# Fitting a helical minibinder to attachment invasion locus protein

The surface we are looking at is a stretch of neighbouring strands, edged by loops, on attachment invasion locus protein from Photobacterium. A 69-residue minibinder covers it with its first and third helices. Everything I describe, structures and outcomes alike, is a computed prediction rather than a laboratory measurement.

Here is the target: MKKAQHIILAAIAAVTFSTSAIAGDHTLVASFAKTKLDSAPDDLNGFNLKYRYEGGSRLGFIASGTFTGSSHDSSYADMKNGKLVTIATTTYGYGSFSLGPVYRLNPVLSVYSTVGYAGYFISVEDKINNKTYIPRDEDMFSAGLGVQANVTNHLVVDAGYEYAPFGSDENAGTFTLGLGYRF

And here is the starting binder: SKYEAEVILTTAIIKVTVAMSSNSPEAIKEIKETLRELKKELEKDPDDNDEAILTIDVMLIMLDIVEAL

At the outset, the first helix runs from the target's Tyr181, past Leu179 and Ala30, to Phe32 and Gly46, and also touches the target's N-terminal segment. The third helix lies over the target's Val151, Leu155, Val157 and Leu177. Each new design is made from the best design so far and compared with it.

## Serine 21 to tryptophan, alanine 27 to isoleucine

We change the binder's serine 21 to tryptophan and alanine 27 to isoleucine. The predicted outcome for binding is a decline.

Ser21, in the first helix, hydrogen-bonds to the backbone of the target's Gly46, while Ala27, in the second, makes no lasting contact. The variant cannot be placed reliably on the target. Tryptophan may be too bulky, but we cannot separate the two substitutions. We keep the starting design.

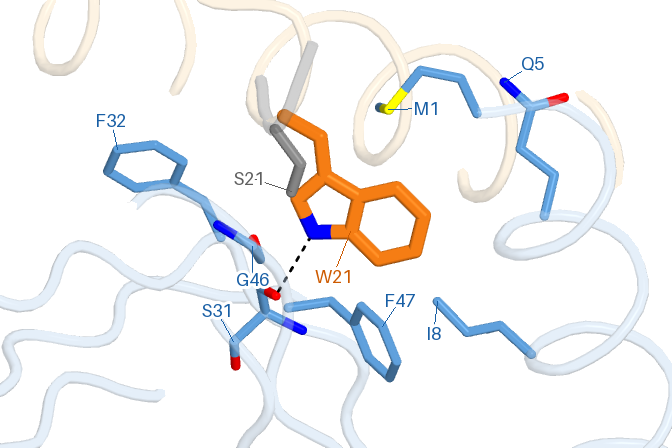
Serine 21 to tryptophan near the target's Phe32, Gly46 and Phe47, with the old side chain gray, the new one orange and target residues blue. These views use one predicted model apiece and draw its polar contacts as dashes; a bond that most other predictions lack is treated as absent in the text.

## Threonine 10 to isoleucine

For threonine 10 to isoleucine, the predicted binding outlook is positive.

In the first helix, Thr10 rests against the target's Ile12. Isoleucine keeps that contact and also reaches the target's Tyr181, although the binder's Asn23 slips away from the target's Asn45. Both side chains branch near the backbone, but isoleucine is longer and wholly nonpolar, which probably suits the aromatic ring. This becomes the best design so far.

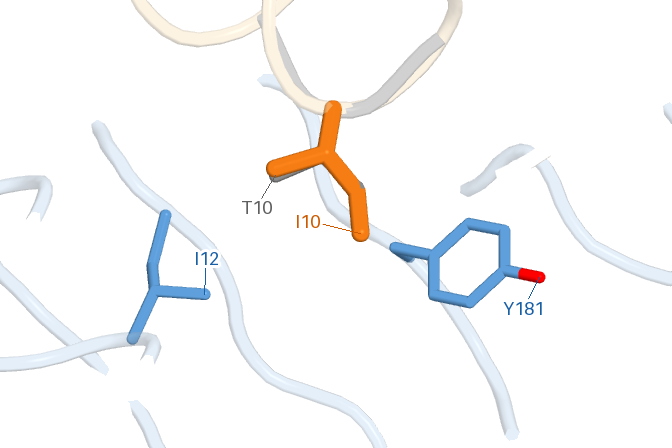
Threonine 10 to isoleucine beside the target's Ile12 and Tyr181.

## Threonine 17 to valine, threonine 34 to glutamate

The expectation is that threonine 17 to valine, together with threonine 34 to glutamate, weakens binding.

In the first helix, Val17 still touches the target's Ala30 and Ser31 but lacks threonine's hydrogen bond to the Ala30 backbone. Position 34, in the second helix, stays clear of the target. The binder's Val16 also loses the target's Leu179, and its Leu69 loses the target's Phe32. Either substitution could be responsible, and neither is kept.

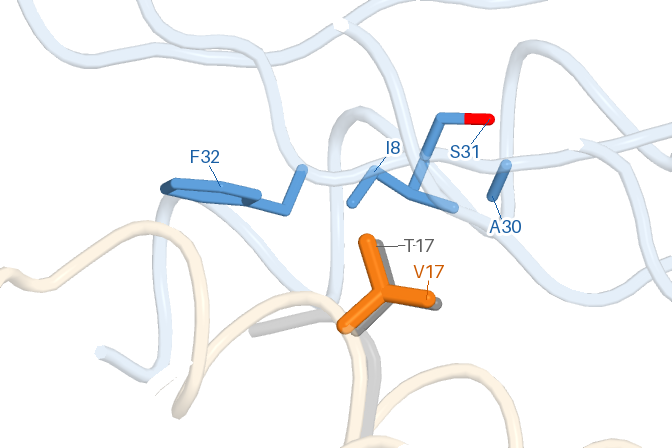
Threonine 17 to valine beside the target's Ala30, Ser31 and Phe32.

## Threonine 55 to isoleucine

Next we change threonine 55 to isoleucine, and the modelled result is a decline in binding.

Both side chains reach from the third helix to the target's Leu155, so the contacts offer no explanation. Extra nonpolar bulk does not automatically help, even beside a leucine. Threonine stays.

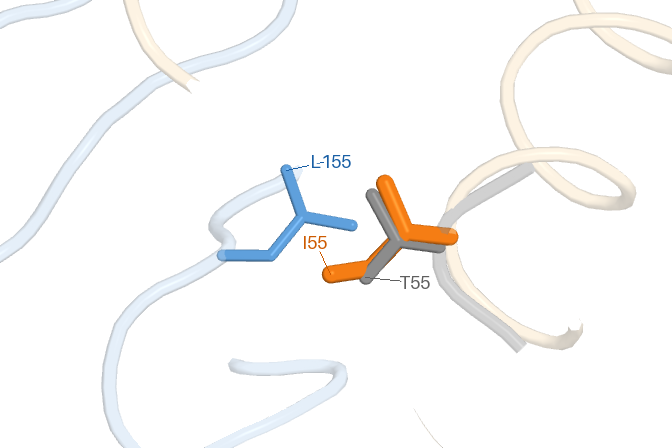
Threonine 55 to isoleucine beside the target's Leu155.

## Valine 18 to alanine, serine 21 to valine

With valine 18 to alanine and serine 21 to valine, the computed outlook for binding is positive.

Both sit in the first helix. Val18 only grazes the target's Met1 and Ile8, whereas Ala18 settles against its Gln5. Position 21 trades the hydrogen bond to the target's Gly46 for contact with its Phe47, a natural partner for valine.

Elsewhere, the binder's Ile13 gains the target's Tyr181, and Ile10 loses the target's Ile12. The hydrogen bonds from the binder's Glu6 and Thr17, to Tyr181 and Ala30 respectively, disappear. Better nonpolar fit may outweigh those losses, though the credit belongs to the pair. We adopt both.

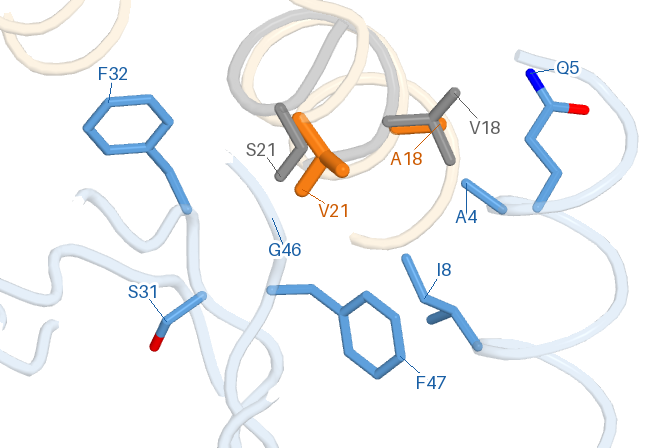
Valine 18 to alanine and serine 21 to valine near the target's Gln5, Ile8, Gly46 and Phe47.

## Methionine 62 to phenylalanine

The prediction is that methionine 62 to phenylalanine weakens binding.

From the third helix, both residues cover the target's Val157, Leu177, Gly178 and Leu179. The binder's Ile13 loses the target's Tyr181, while Glu6 regains its hydrogen bond there. The binder's Ile14 and Val21 pick up the target's Gln5 and Gly46. That mixed picture settles little, but a rigid ring may fit less comfortably than an aliphatic chain. We keep methionine.

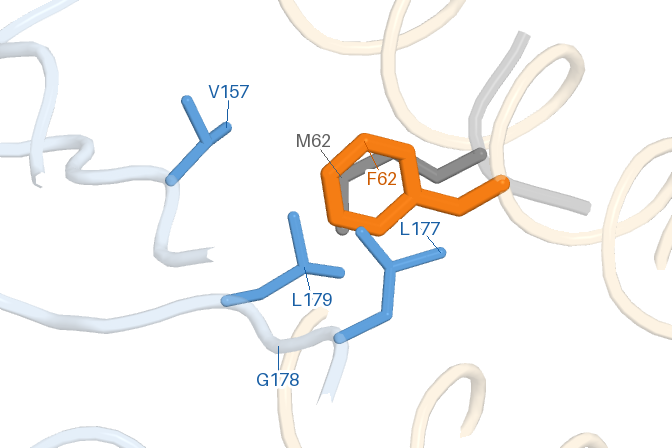
Methionine 62 to phenylalanine over the target's Val157, Leu177, Gly178 and Leu179.

## Leucine 9 to tyrosine, asparagine 23 to tyrosine

Now we change both leucine 9 and asparagine 23 to tyrosine. The predicted outcome is a steep decline in binding.

Leu9, in the first helix, leans on the target's Tyr181, and Asn23, in a loop, just brushes the target's Asn45. With the tyrosines, no dependable binding arrangement emerges. Either ring might disturb the fit, and we discard both.

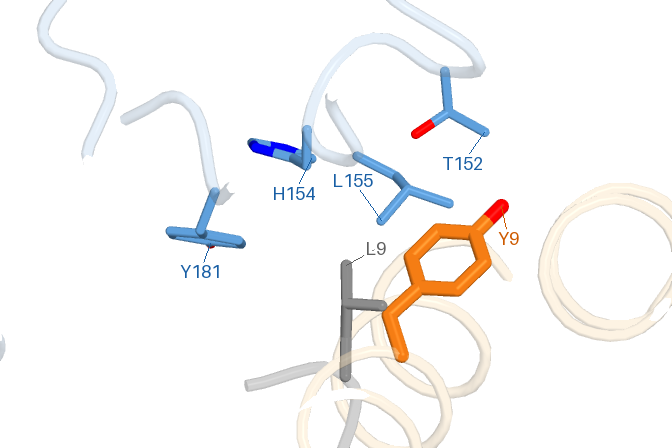
Leucine 9 to tyrosine, overlaid on the earlier design's pose, near the target's His154, Leu155 and Tyr181.

## Leucine 9 to phenylalanine

For leucine 9 to phenylalanine, the modelled binding outlook is strongly negative.

Phe9 keeps the target's Tyr181 and adds its Leu155. But the binder's Ile13 loses both of those partners, and Val16 loses the target's Leu179. The binder's Ile13, Ile14 and Val21 gain the target's Gly180, Ile8 and Gly46, respectively. One reading is that the ring takes up its neighbour's space and shifts the helix. Leucine stays.

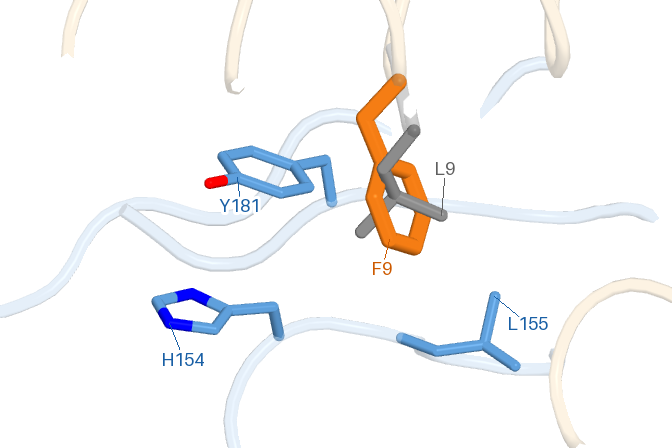
Leucine 9 to phenylalanine beside the target's His154, Leu155 and Tyr181.

## Isoleucine 13 to lysine

We expect from the modelling that isoleucine 13 to lysine greatly weakens binding.

Ile13 sits in the middle of the first helix, among the target's Leu155, Leu179 and Tyr181. The lysine variant finds no trustworthy placement. Burying a charge among those side chains would be costly, which is the likely reason. We keep isoleucine.

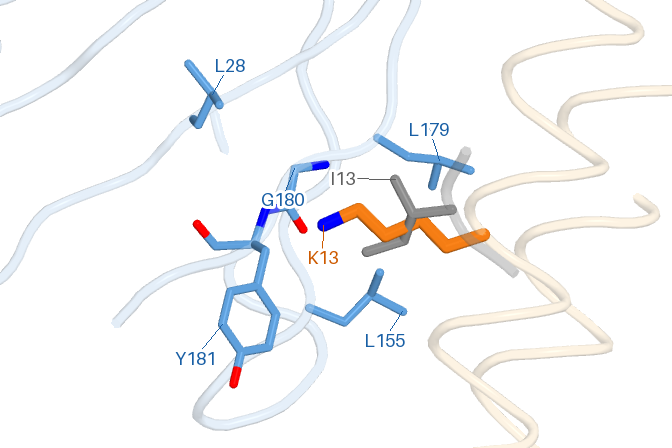
Isoleucine 13 to lysine, overlaid on the earlier design's pose, among the target's Leu155, Leu179 and Tyr181.

## Leucine 9 to isoleucine, alanine 27 to glutamine

Here we change leucine 9 to isoleucine and alanine 27 to glutamine. The computed outcome for binding is a decline.

Ile9 touches the target's Tyr181 as leucine does, and position 27 remains away from the interface. The contacts leave the result unexplained. Isoleucine's different branching could matter, but so could the glutamine, and neither goes forward.

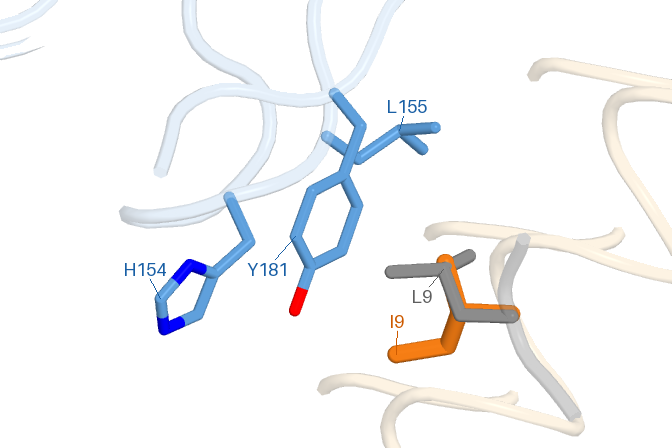
Leucine 9 to isoleucine beside the target's His154, Leu155 and Tyr181.

## Threonine 17 to valine

For threonine 17 to valine on its own, the predicted binding outlook is positive.

Valine keeps the target's Ala30 and Ser31 and adds its Leu179. The binder's Met20 and Val21 both gain the target's Phe32.

Why does this differ from the earlier pairing with Glu34? By now Thr17 has already lost its hydrogen bond, so replacing its hydroxyl with a methyl probably costs little. Glu34 is also absent, and either difference could matter. This is now the best design so far.

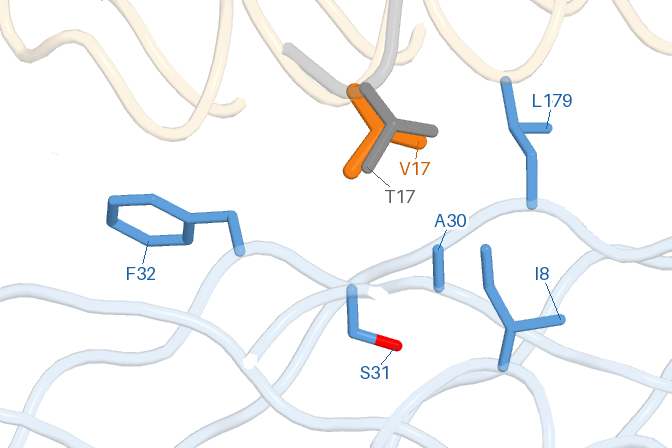
Threonine 17 to valine beside the target's Ala30, Ser31, Phe32 and Leu179.

## Threonine 34 to tyrosine

The prediction is that threonine 34 to tyrosine sharply weakens binding.

Neither residue makes lasting contact with the target, so the interface gives us no explanation. An effect on the binder's own fold, through the second helix, is possible. Threonine stays.

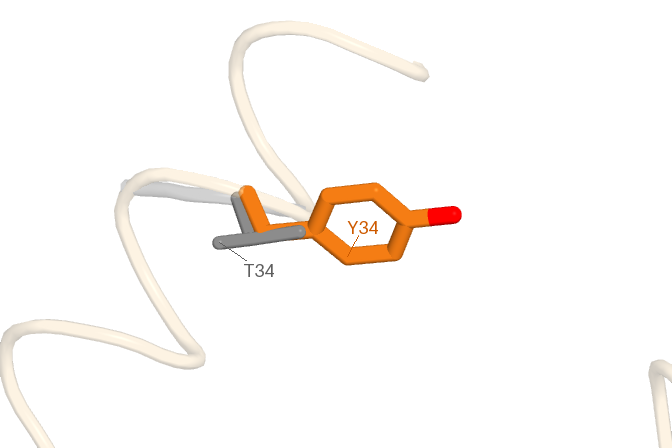
Threonine 34 to tyrosine, with the old binder overlaid on the new pose and no target residue near enough to draw.

## Methionine 62 to leucine

We change methionine 62 to leucine, and the predicted outcome for binding is essentially no change.

Leucine keeps the target's Val157, Leu177 and Leu179, giving up Gly178. Set beside the phenylalanine result, this suggests that a medium-sized aliphatic side chain is what suits the patch. With nothing gained, we keep methionine.

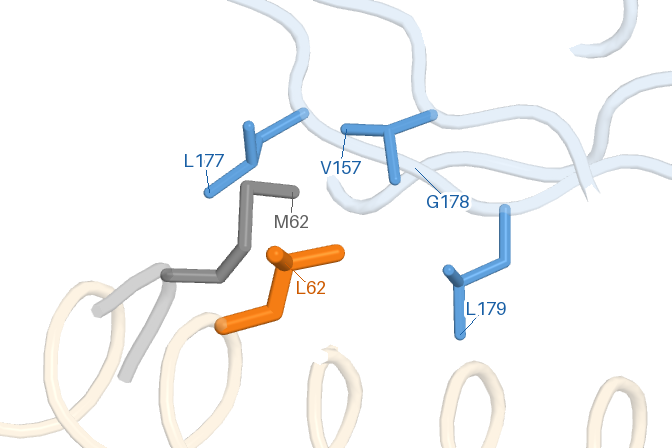
Methionine 62 to leucine over the target's Val157, Leu177, Gly178 and Leu179.

## Glutamate 6 to phenylalanine

For glutamate 6 to phenylalanine, the computed binding outlook is strongly negative.

In the best design so far, Glu6, early in the first helix, both touches the target's Tyr181 and hydrogen-bonds to it. Phenylalanine retains the contact but cannot form that bond. This edge of the interface seems to prefer a polar partner, and glutamate stays.

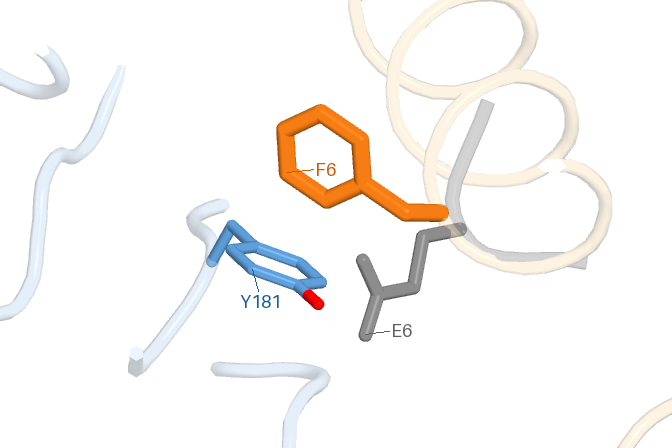
Glutamate 6 to phenylalanine beside the target's Tyr181, with the old binder overlaid on the new pose.

## Glutamate 51 to threonine

The expectation is that glutamate 51 to threonine greatly weakens binding.

Glu51, in the third helix, rests against Thr152 in a target loop. The variant has no reliable position on the target. Threonine is shorter, uncharged and less favourable in a helix, and any of these might contribute, but the contact alone does not explain so large a drop. We keep glutamate.

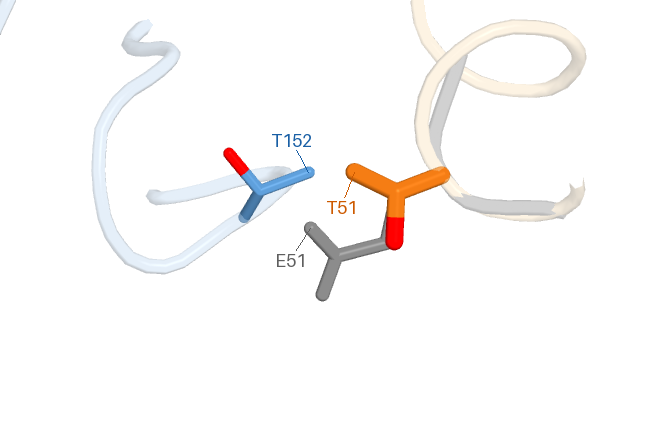
Glutamate 51 to threonine, overlaid on the earlier design's pose, beside the target's Thr152.

## Valine 17 to aspartate

We change valine 17 to aspartate. The modelled outcome is a large decline in binding.

Aspartate still touches the target's Ala30 and Leu179, and even hydrogen-bonds to the Leu179 backbone. However, it loses the target's Ser31, and the binder's Met20 loses the target's Phe32. The new bond probably cannot repay the cost of drawing a charge out of water. Valine stays.

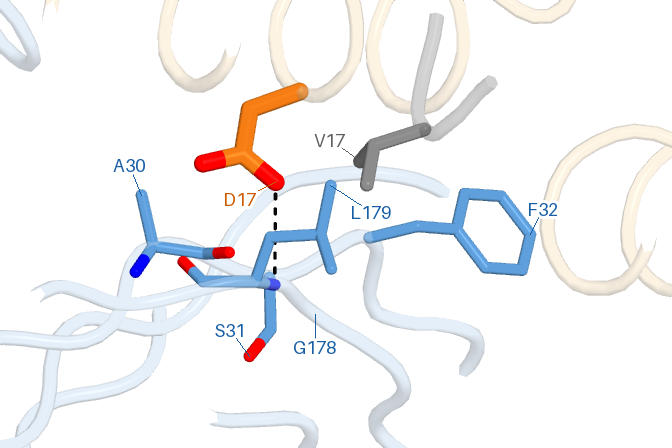
Valine 17 to aspartate beside the target's Ala30, Ser31, Phe32 and Leu179.

## Leucine 9 to alanine

For leucine 9 to alanine, the predicted binding outlook is strongly negative.

Alanine still touches the target's Tyr181, though with much less side chain to offer. The binder's Ile10 regains the target's Ile12, while Val21 loses the target's Phe47. Given the phenylalanine result, this position appears to need leucine's intermediate size, so we keep it.

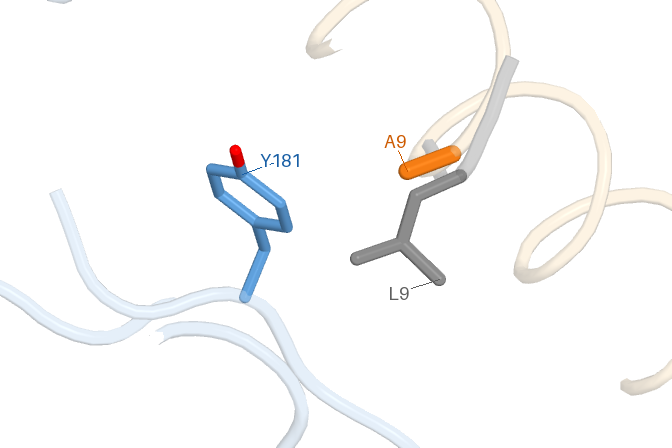
Leucine 9 to alanine beside the target's Tyr181, with the old binder overlaid on the new pose.

## What this target wants from a binder

The best design overall carries threonine 10 to isoleucine, threonine 17 to valine, valine 18 to alanine and serine 21 to valine. Its interface is modelled with confidence, and its predicted binding is far better than that of the starting design.

Here is its sequence: SKYEAEVILITAIIKVVAAMVSNSPEAIKEIKETLRELKKELEKDPDDNDEAILTIDVMLIMLDIVEAL

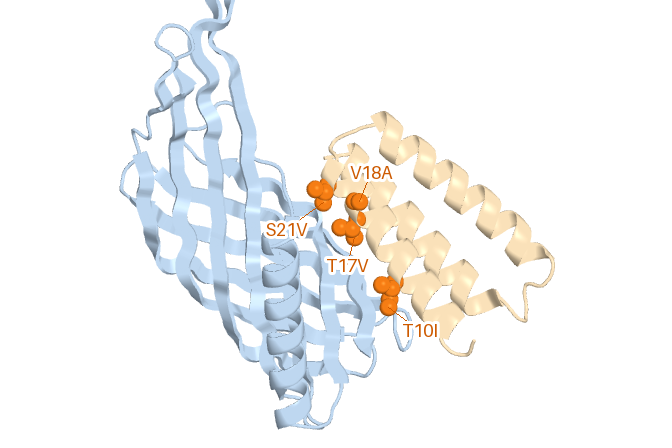
The whole final complex, with the target pale blue, the binder pale orange and the side chains that differ from the start as orange spheres.

The predictions favor an aliphatic stripe along the binder's first helix. Leu9 and Ile10 meet the target's Tyr181, Ile13 covers its Leu155 and Leu179, and Val17 lies over its Ala30, Ser31 and Leu179. Val21, supported only in combination with Ala18, meets the target's Phe32 and Phe47.

On the third helix, they favor methionine or leucine at position 62, over the target's Val157, Leu177 and Leu179, and threonine over isoleucine at 55. At the margins they favor glutamates, with Glu6 hydrogen-bonding to the target's Tyr181 and Glu51 beside its Thr152. The binder's Val16, Met20, Leu54, Val58, Met59, Ile65, Val66 and Leu69 complete the nonpolar face, although their alternatives are untested.

The predictions argue against lysine at binder position 13, aspartate at 17, phenylalanine at 6, 9 or 62, and alanine at 9. They also disfavor tyrosine at 34, away from the interface. Overall, they favor medium-sized nonpolar side chains across the target's strands, with charges kept to the edges.